# Mutating a nanobody against a DUF2202 protein

The target is a DUF2202 domain-containing protein from Gemmatimonadota, and the sequence may represent just one domain.

Target sequence: MACGADEGPVAPTVTDTELAGILLAAIQDEYHAEAVYEGVLDDFGQVLPFANIVNAEIRHSTAIARLYENRGWDVPLNEWTPVDVPHFRTIVQACAVGVEGELANIALYDDLLAGVTLPLDVLQVFSTNRAASLEHHLPAFERCSEGVWTSG

Starting nanobody: QVQLQESGGGLVMTGGSLRLSCAVSGRTNIIRSMAWFRQAPGKEREFVSGMRWSSGSTYSADSVKDRFTISRDKTKNTVYLQMNSLKPEDTAVYYCAAALLVLTEGDTSDDFFDYWGQGTQVTVSS

Structure prediction before any mutation:
Amino acid sequence: MACGADEGPVAPTVTDTELAGILLAAIQDEYHAEAVYEGVLDDFGQVLPFANIVNAEIRHSTAIARLYENRGWDVPLNEWTPVDVPHFRTIVQACAVGVEGELANIALYDDLLAGVTLPLDVLQVFSTNRAASLEHHLPAFERCSEGVWTSG
Amino acid sequence: QVQLQESGGGLVMTGGSLRLSCAVSGRTNIIRSMAWFRQAPGKEREFVSGMRWSSGSTYSADSVKDRFTISRDKTKNTVYLQMNSLKPEDTAVYYCAAALLVLTEGDTSDDFFDYWGQGTQVTVSS
């Protein structure tokens, strides 16, 4: 019987310890972005794009939290507070920092995706989160940093 | 995973005051926003007042913003609605609601909120 004897090479899987560290890096970055963007809303009101993107960051961290839960692991808490994050004098300054934060988030996911062979559920979540930052958040903050924003 | 229990409802005369409480239990660390809604008989449920949990920032419907105040006690995981200058039009079942997302000005529909209490009756007599 040919099928039972043909065991091709098994790709190395990331260890639980390595994966926990990878998930922690990702979820902490999403938590930090959430805290920064909520701080902008507290300081300036319902300013776009921050009003939309803060909830996208919560959706991103929630998706990562599910990866922990699927494995029976405790989900790290979001411990950032309004006093722990930078505050800005102007909306344009905040948007420029948003650009830098989204670029750093995209680079983080690139690093995490390139390191080891990851489980498919992790790959899907990371790829989806990275795409939102690259295709939606970054362009929105770039427009805002050039002076194109609206108050809510 | 999150349970909400309202209390403090009752009968009050026009011009009177009432304070509602909402006790929050379970996985409270995932909650980012709290709100009060109300529903009079035969009407749709409507947003009354809401707040962002971490900052305490609030938003209230225009019809109540001069008379009703939402507040919280983080140590007790409790949200309050102080209702002053009550009118017969305020007669309704009042619901506490919680959301996993940060409340913004446009997010006053039922669909934004993930968890709901059973409601407490407020009756304002003339």
């Amino acid at each position: 019987m040919a099928c039972g004897a043909d065991e091709g090479p098994v790709a190395p899987t990331v260890t639980d310890t390595e994966l926990a560290g990878i998930l922690l890096a990702a979820i902490q970055d999403e938590y930090h972005a959430e805290a920064v963007y909520e701080g902008v809303l507290d300081d300036f009101g319902q300013v776009l794009p921050f009003a939309n993107i803060v909830n996208a960051e919560i959706r991103h961290s929630t998706a990562i939290a599910r990866l922990y839960e699927n494995r029976g692991w405790d989900v790290p808490l979001n411990e950032w507070t309004p006093v722990d994050v930078p505050h800005f004098r102007t909306i344009v300054q905040a948007c420029a920092v948003g650009v830098e934060g989204e670029l750093a988030n995209i680079a983080l996911y690139d690093d995490l995706l390139a390191g080891v062979t990851l489980p498919l559920d992790v790959l899907q979540v990371f790829s989806t989160n990275r795409a939102a930052s690259l295709e939606h958040h970054l362009p929105a903050f770039e427009r805002c940093s050039e002076g194109v924003w609206t108050s809510g | 995973q999150v349970q909400l229990q309202e209390s403090g409802g009752g009968l009050v005369m026009t011009g009177g005051s009432l304070r509602l409480s909402c006790a929050v239990s379970g996985r409270t660390n995932i909650i980012r926003s709290m709100a009060w809604f109300r529903q009079a008989p035969g009407k749709e449920r409507e947003f009354v007042s809401g707040m962002r949990w971490s900052s305490g920032s609030t938003y209230s419907a225009d019809s109540v913003k001069d008379r009703f105040t939402i507040s919280r006690d983080k140590t007790k995981n409790t949200v309050y609605l102080q209702m002053n200058s009550l009118k017969p039009e305020d007669t309704a079942v009042y619901y506490c609601a919680a959301a996993l997302l940060v409340l913004t000005e446009g997010d006053t529909s039922d669909d934004f909120f993930d968890y709901w209490g059973q409601g407490t009756q407020v009756t304002v007599s003339s």

The site is largely helical, with acidic target residues E34, E38 and D42 near a patch formed by V54, N55 and I58, and loop residues Q46 and L77 at its edges. Numbering is sequential along each chain, not an antibody scheme. All structures and outcomes here come from computation, not from an assay.

Each round mutates the parent sequence, the best nanobody so far, and is compared with it.

## Round 1: R32K/R52H/E105L

R32 in CDR1 and R52 in CDR2 form salt bridges with target E34 and D42, while E105 in CDR3 contacts target Q46. Replacing all three is predicted to weaken binding sharply. No reliable pose emerges; disrupted charge pairing is a plausible cause.

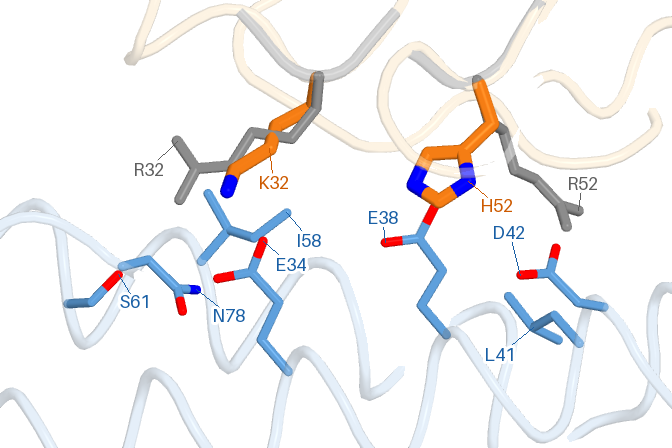
R52H and R32K overlaid on the parent pose near target E34 and D42, with old side chains gray, new ones orange and target residues blue. Each close-up shows one of several predicted models, with close polar atoms joined by dashes; the text follows the consensus of the predictions, so the two can differ.

## Round 2: R27M/V102N/E105V

R27 in CDR1 pairs with target E69, V102 in CDR3 packs against target E38, V54 and I58, and E105 meets target Q46. Predicted binding is far weaker, with no dependable placement. Losing a charge and putting a polar amide in a packing position could both contribute.

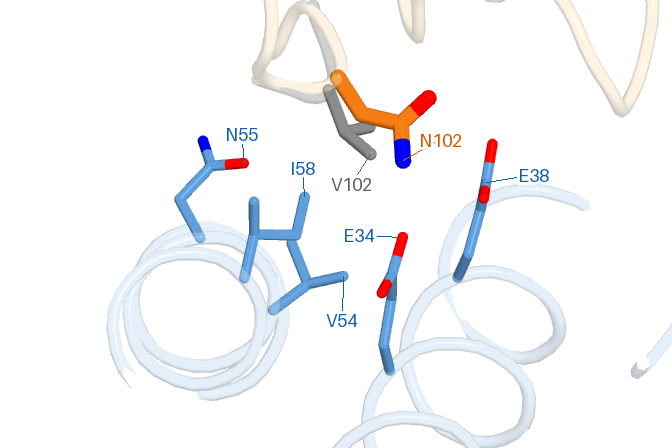
V102N overlaid on the parent pose beside target E38, V54 and I58.

## Round 3: S54R

S54 in CDR2 only grazes target E38. The mutation is predicted to strengthen binding and is carried forward. Arginine forms a salt bridge with target E34 and a hydrogen bond to the target W80 backbone, although binder V102 loses target I58. A long, positive side chain probably suits this acidic surface.

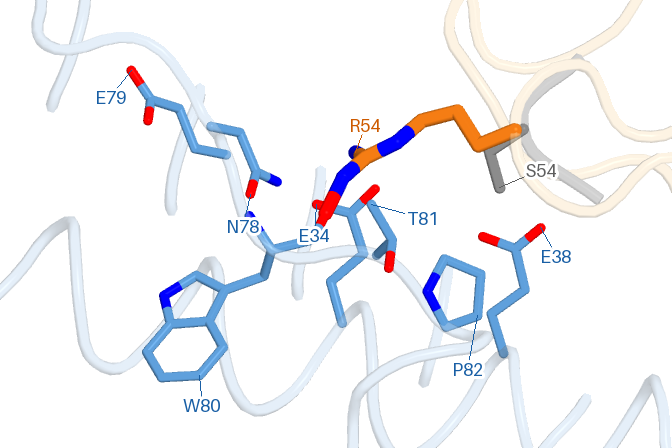
S54R with target E34, E38 and W80.

## Round 4: L101H

L101 in CDR3 packs on target N55 and I58. Histidine is predicted to weaken binding. It keeps N55 but loses I58, and binder E105 loses its backbone hydrogen bond to target Q46. The polar ring seems a poorer partner for isoleucine.

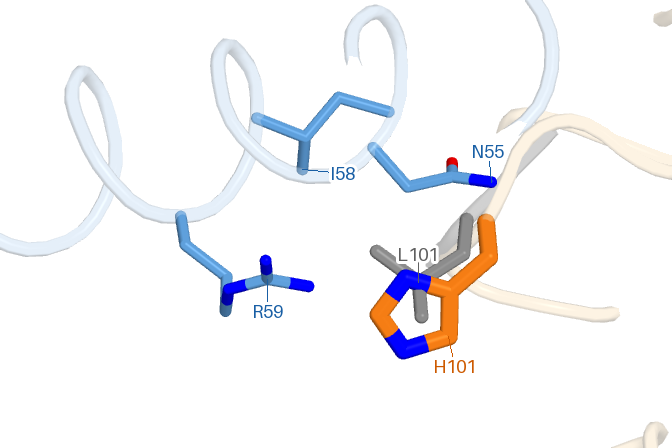
L101H with target N55, I58 and R59.

## Round 5: R52G/L100V

R52 now packs on target E38 while pairing with D42; L100 in CDR3 brushes target I58. A large loss of binding is predicted, and the pose becomes uncertain. Removing the salt bridge is the likelier cause, though neither mutation is tested alone.

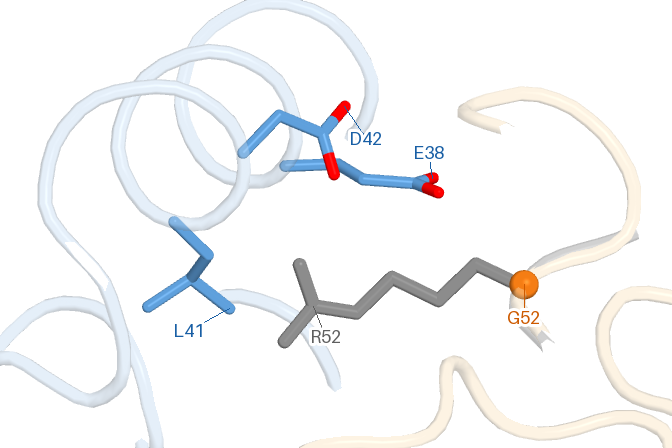
R52G overlaid on the parent pose near target E38, L41 and D42.

## Round 6: W53R/L100V/V102L

W53 in CDR2 has no stable target contact, L100 brushes target I58, and V102 packs on target E38 and V54, its backbone bonding to N55. The combination is predicted to strengthen binding and becomes the parent sequence.

L102 keeps valine's contacts, V100 skims target I58 and T62, and R53 finds no lasting partner. Binder R54 gains packing on target A35 and E38, and L101 on target R59, while R52 leaves target E38. The loops may settle more closely, but no single mutation can take the credit.

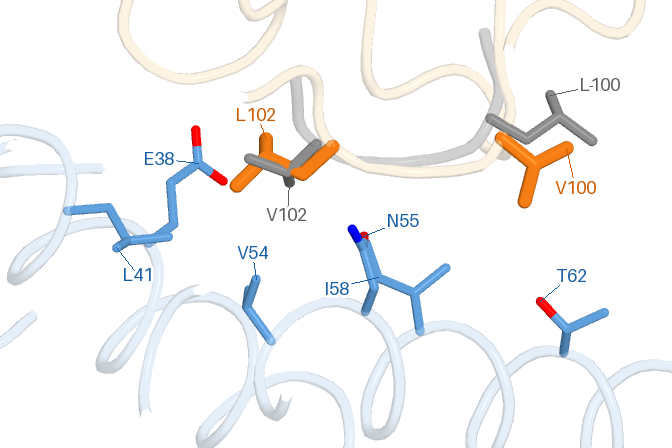
V102L and L100V with target E38, V54, I58 and T62.

## Round 7: R32N/R52S

R32 pairs with target E34 and packs on I58; R52 pairs with target D42. These substitutions are predicted to weaken binding greatly, leaving no trustworthy pose. Short, neutral side chains presumably cannot replace the arginines' reach and charge.

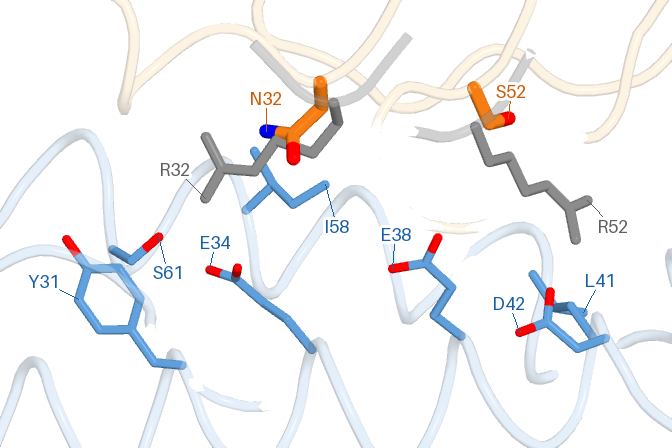
R32N and R52S with target E34, D42 and I58.

## Round 8: S57K/L102R

S57 in CDR2 hydrogen-bonds to target D42, and L102 lies against target E38 and V54. Binding is predicted to be much weaker, and the complex has no convincing arrangement. Positive charge evidently does not suit every position; arginine may fit poorly against V54.

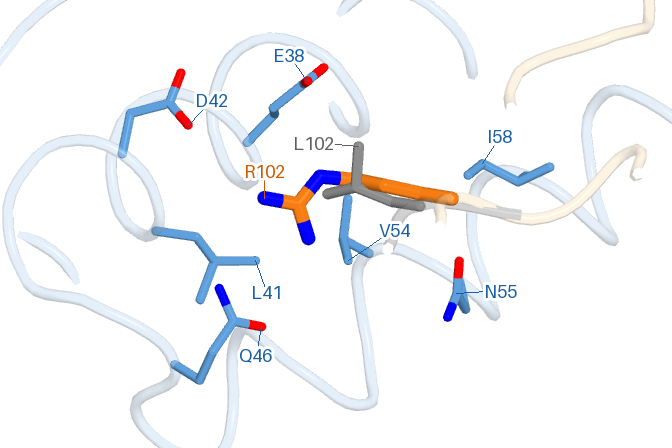
L102R with target E38, V54 and N55.

## Round 9: N29D/D107N

N29 in CDR1 packs on target L77, while D107 in CDR3 has no consistent contact. The pair is predicted to strengthen binding, so both join the parent sequence. D29 still rests on L77, and N107 lightly touches target N55. These small contact changes do not explain the gain.

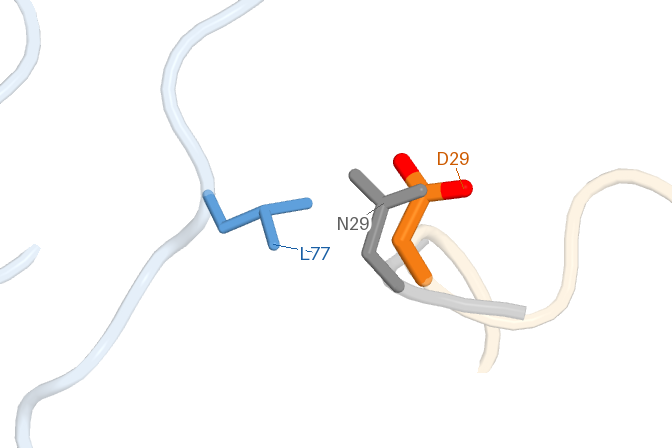
N29D beside target L77.

## Round 10: S55G

Binder S55 in CDR2 hydrogen-bonds to target E38 and D42. Glycine is predicted to weaken binding. Both bonds vanish, as does the bond from binder S57 to D42, although R52 gains packing on target L41. The hydroxyl probably helps hold CDR2 against the carboxylates.

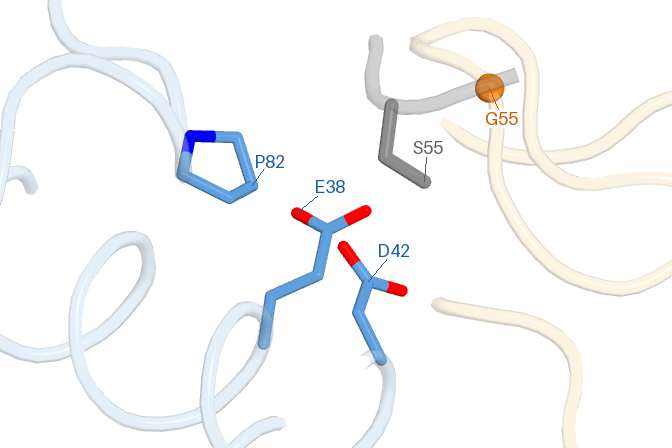
S55G with target E38, D42 and P82.

## Round 11: S55R

The same serine, bonded to target E38 and D42, becomes arginine. Weaker binding is predicted. R55 forms a salt bridge with D42 and packs on target P82, while binder R52 reaches target L41 and binder Y59 reaches target Q46. However, the bond to E38 and the S57 bond to D42 are lost, suggesting that the serines' arrangement matters more than extra charge.

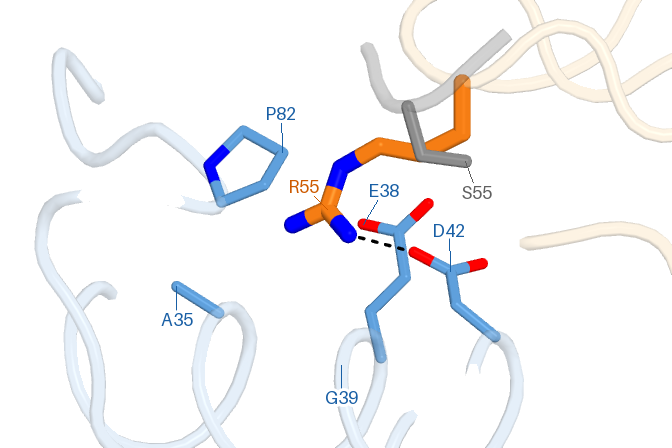
S55R with target E38, D42 and P82.

## Round 12: L102I

L102 packs on target E38 and V54, with a backbone hydrogen bond to N55. Its isomer is predicted to weaken binding. Isoleucine retains all of these contacts and adds target I58, so contacts do not account for the loss. Branching next to the backbone may be less favorable here.

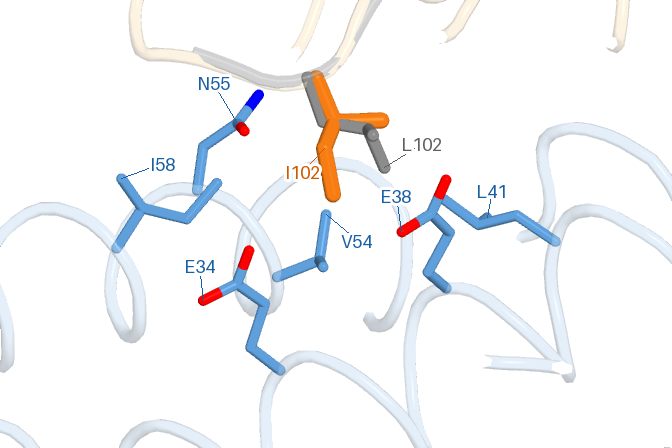
L102I with target E38, V54, N55 and I58.

## Round 13: R54S

In the current parent, R54 hydrogen-bonds to the backbone of target N78 and W80 and packs on N78. Restoring serine is predicted to leave binding about the same, and R54 stays. Serine merely grazes target E38, T81 and P82. The arginine's earlier benefit may depend on the surrounding sequence, which has since changed.

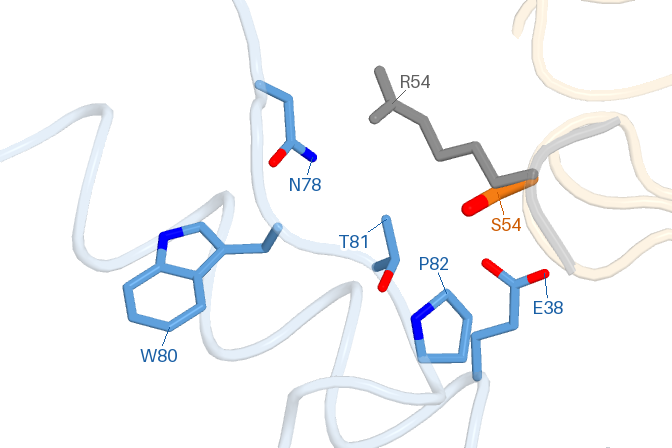
R54S with target E38, N78, W80 and P82.

## Round 14: S33T/F112Y

Neither S33 in CDR1 nor F112 in CDR3 holds a target contact. Predicted binding is essentially unchanged, and the parent is kept. The new residues also stay clear of the target, which likely explains why these conservative swaps matter little.

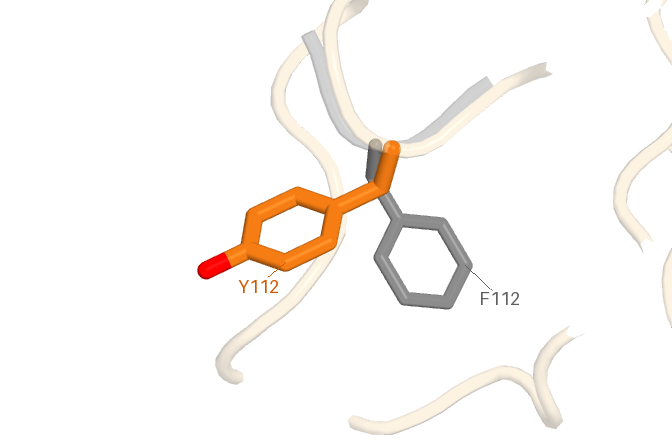
F112Y, with no target residue close enough to draw.

## Round 15: R52Y/S55L/E105Y

R52 pairs with target D42, S55 bonds to target E38 and D42, and E105 meets target Q46 through packing and a backbone hydrogen bond. Together, the mutations are predicted to weaken binding severely.

Y52 bonds to Q46 instead, L55 has no stable partner, and Y105 keeps only the backbone bond. Binder L102 gains target I58, but R54 loses its bond to target W80 and S57 its bond to D42. Dismantling the network around D42 is the likely cost.

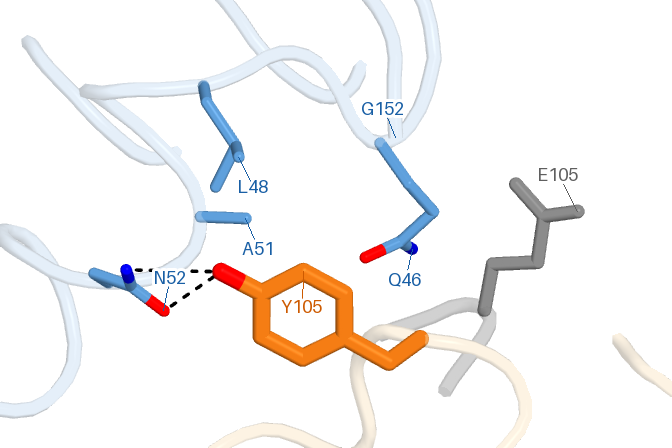
E105Y with target Q46, L48 and A51.

## Round 16: S57N/L101A/T104S

S57 bonds to target D42, L101 packs on target N55, I58 and R59, and T104 in CDR3 packs on and bonds to target Q46. The prediction is far weaker binding.

N57 preserves its bond, but A101 hardly reaches N55 and I58, and S104 retains only packing. Binder L102 loses its backbone bond to N55, and E105 loses Q46 entirely. The smaller side chains probably let CDR3 loosen.

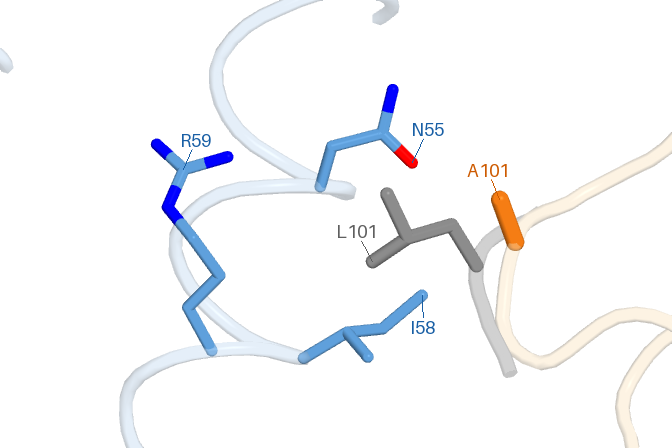
L101A with target N55, I58 and R59.

## Round 17: D29S/R54N/S57E

D29 rests on target L77, R54 bonds to the target N78 and W80 backbone, and S57 bonds to target D42. This set is predicted to weaken binding. S29 and N54 only skim target L77 and E38, respectively, and E57 has no steady partner. Repulsion between E57 and D42 is plausible, though not isolated.

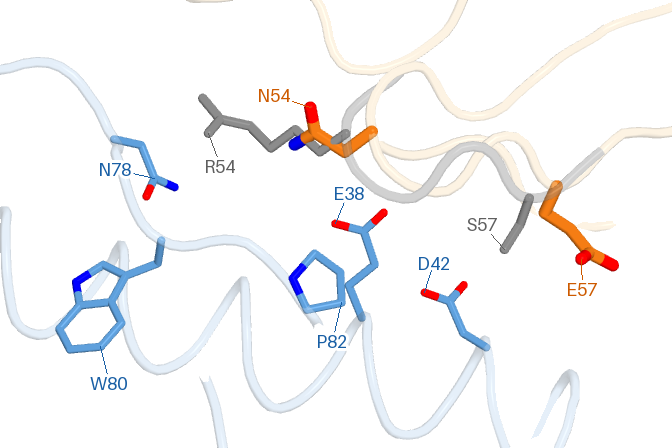
R54N and S57E with target E38, D42, N78 and W80.

## Round 18: R52G/S55Y/L101Y

R52 pairs with target D42, S55 bonds to target E38 and D42, and L101 covers target N55, I58 and R59. These mutations are predicted to weaken binding.

G52 loses contact, while Y101 keeps leucine's partners. Y55 bonds to the target A35 backbone and packs across target E38, G39, D42, P82 and H87. That broad packing may only partly offset the lost polar bonds to the acids.

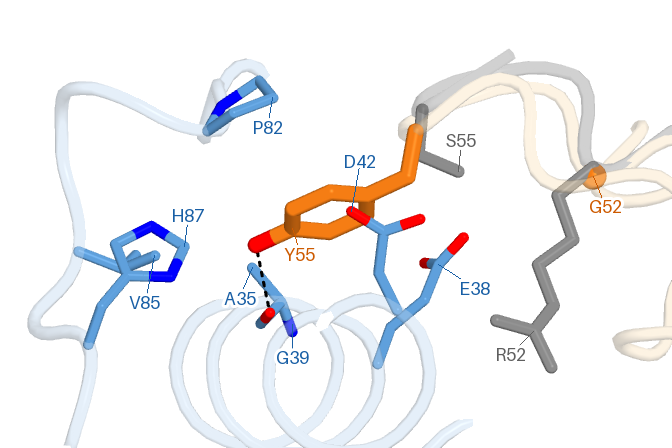
S55Y and R52G with target A35, E38, D42, P82 and H87.

## The resulting design

The best design comes from round 9 and carries N29D/W53R/S54R/L100V/V102L/D107N. It is predicted to bind far more strongly than the starting nanobody, with a confidently modelled interface.

Final sequence: QVQLQESGGGLVMTGGSLRLSCAVSGRTDIIRSMAWFRQAPGKEREFVSGMRRRSGSTYSADSVKDRFTISRDKTKNTVYLQMNSLKPEDTAVYYCAAAVLLLTEGNTSDDFFDYWGQGTQVTVSS

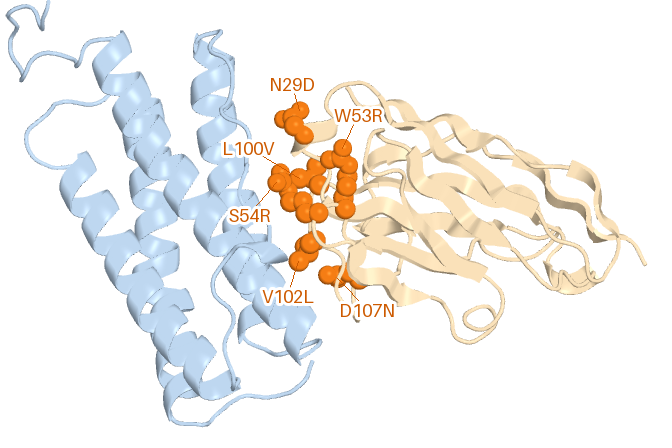
The final complex, with the target pale blue, the binder pale orange and side chains that differ from the start as orange spheres.

## What this target wants from a binder

The predictions favor arginines at binder positions 27, 32 and 52, facing target E69, E34 and D42. Every variant that replaces one fares worse, although always alongside other mutations. Small hydroxyl side chains suit the acidic patch too: binder S55 bonds to target E38 and D42, and S57 to D42. R54 reaches the target loop at N78 and W80 but appears dispensable in the final sequence.

In CDR3, the predictions favor leucine at 101 against target N55, I58 and R59, and leucine at 102 against target E38 and V54, with its backbone bonded to N55. Binder T104 and E105 hold target Q46, and D29 rests on target L77.

The models argue against stripping the bonds around target D42, placing glycine or arginine at binder 55, and using histidine at 101 or isoleucine at 102. With less certainty, they disfavor shrinking 101, making 102 polar and charging 57. Extra contacts alone do not ensure stronger predicted binding.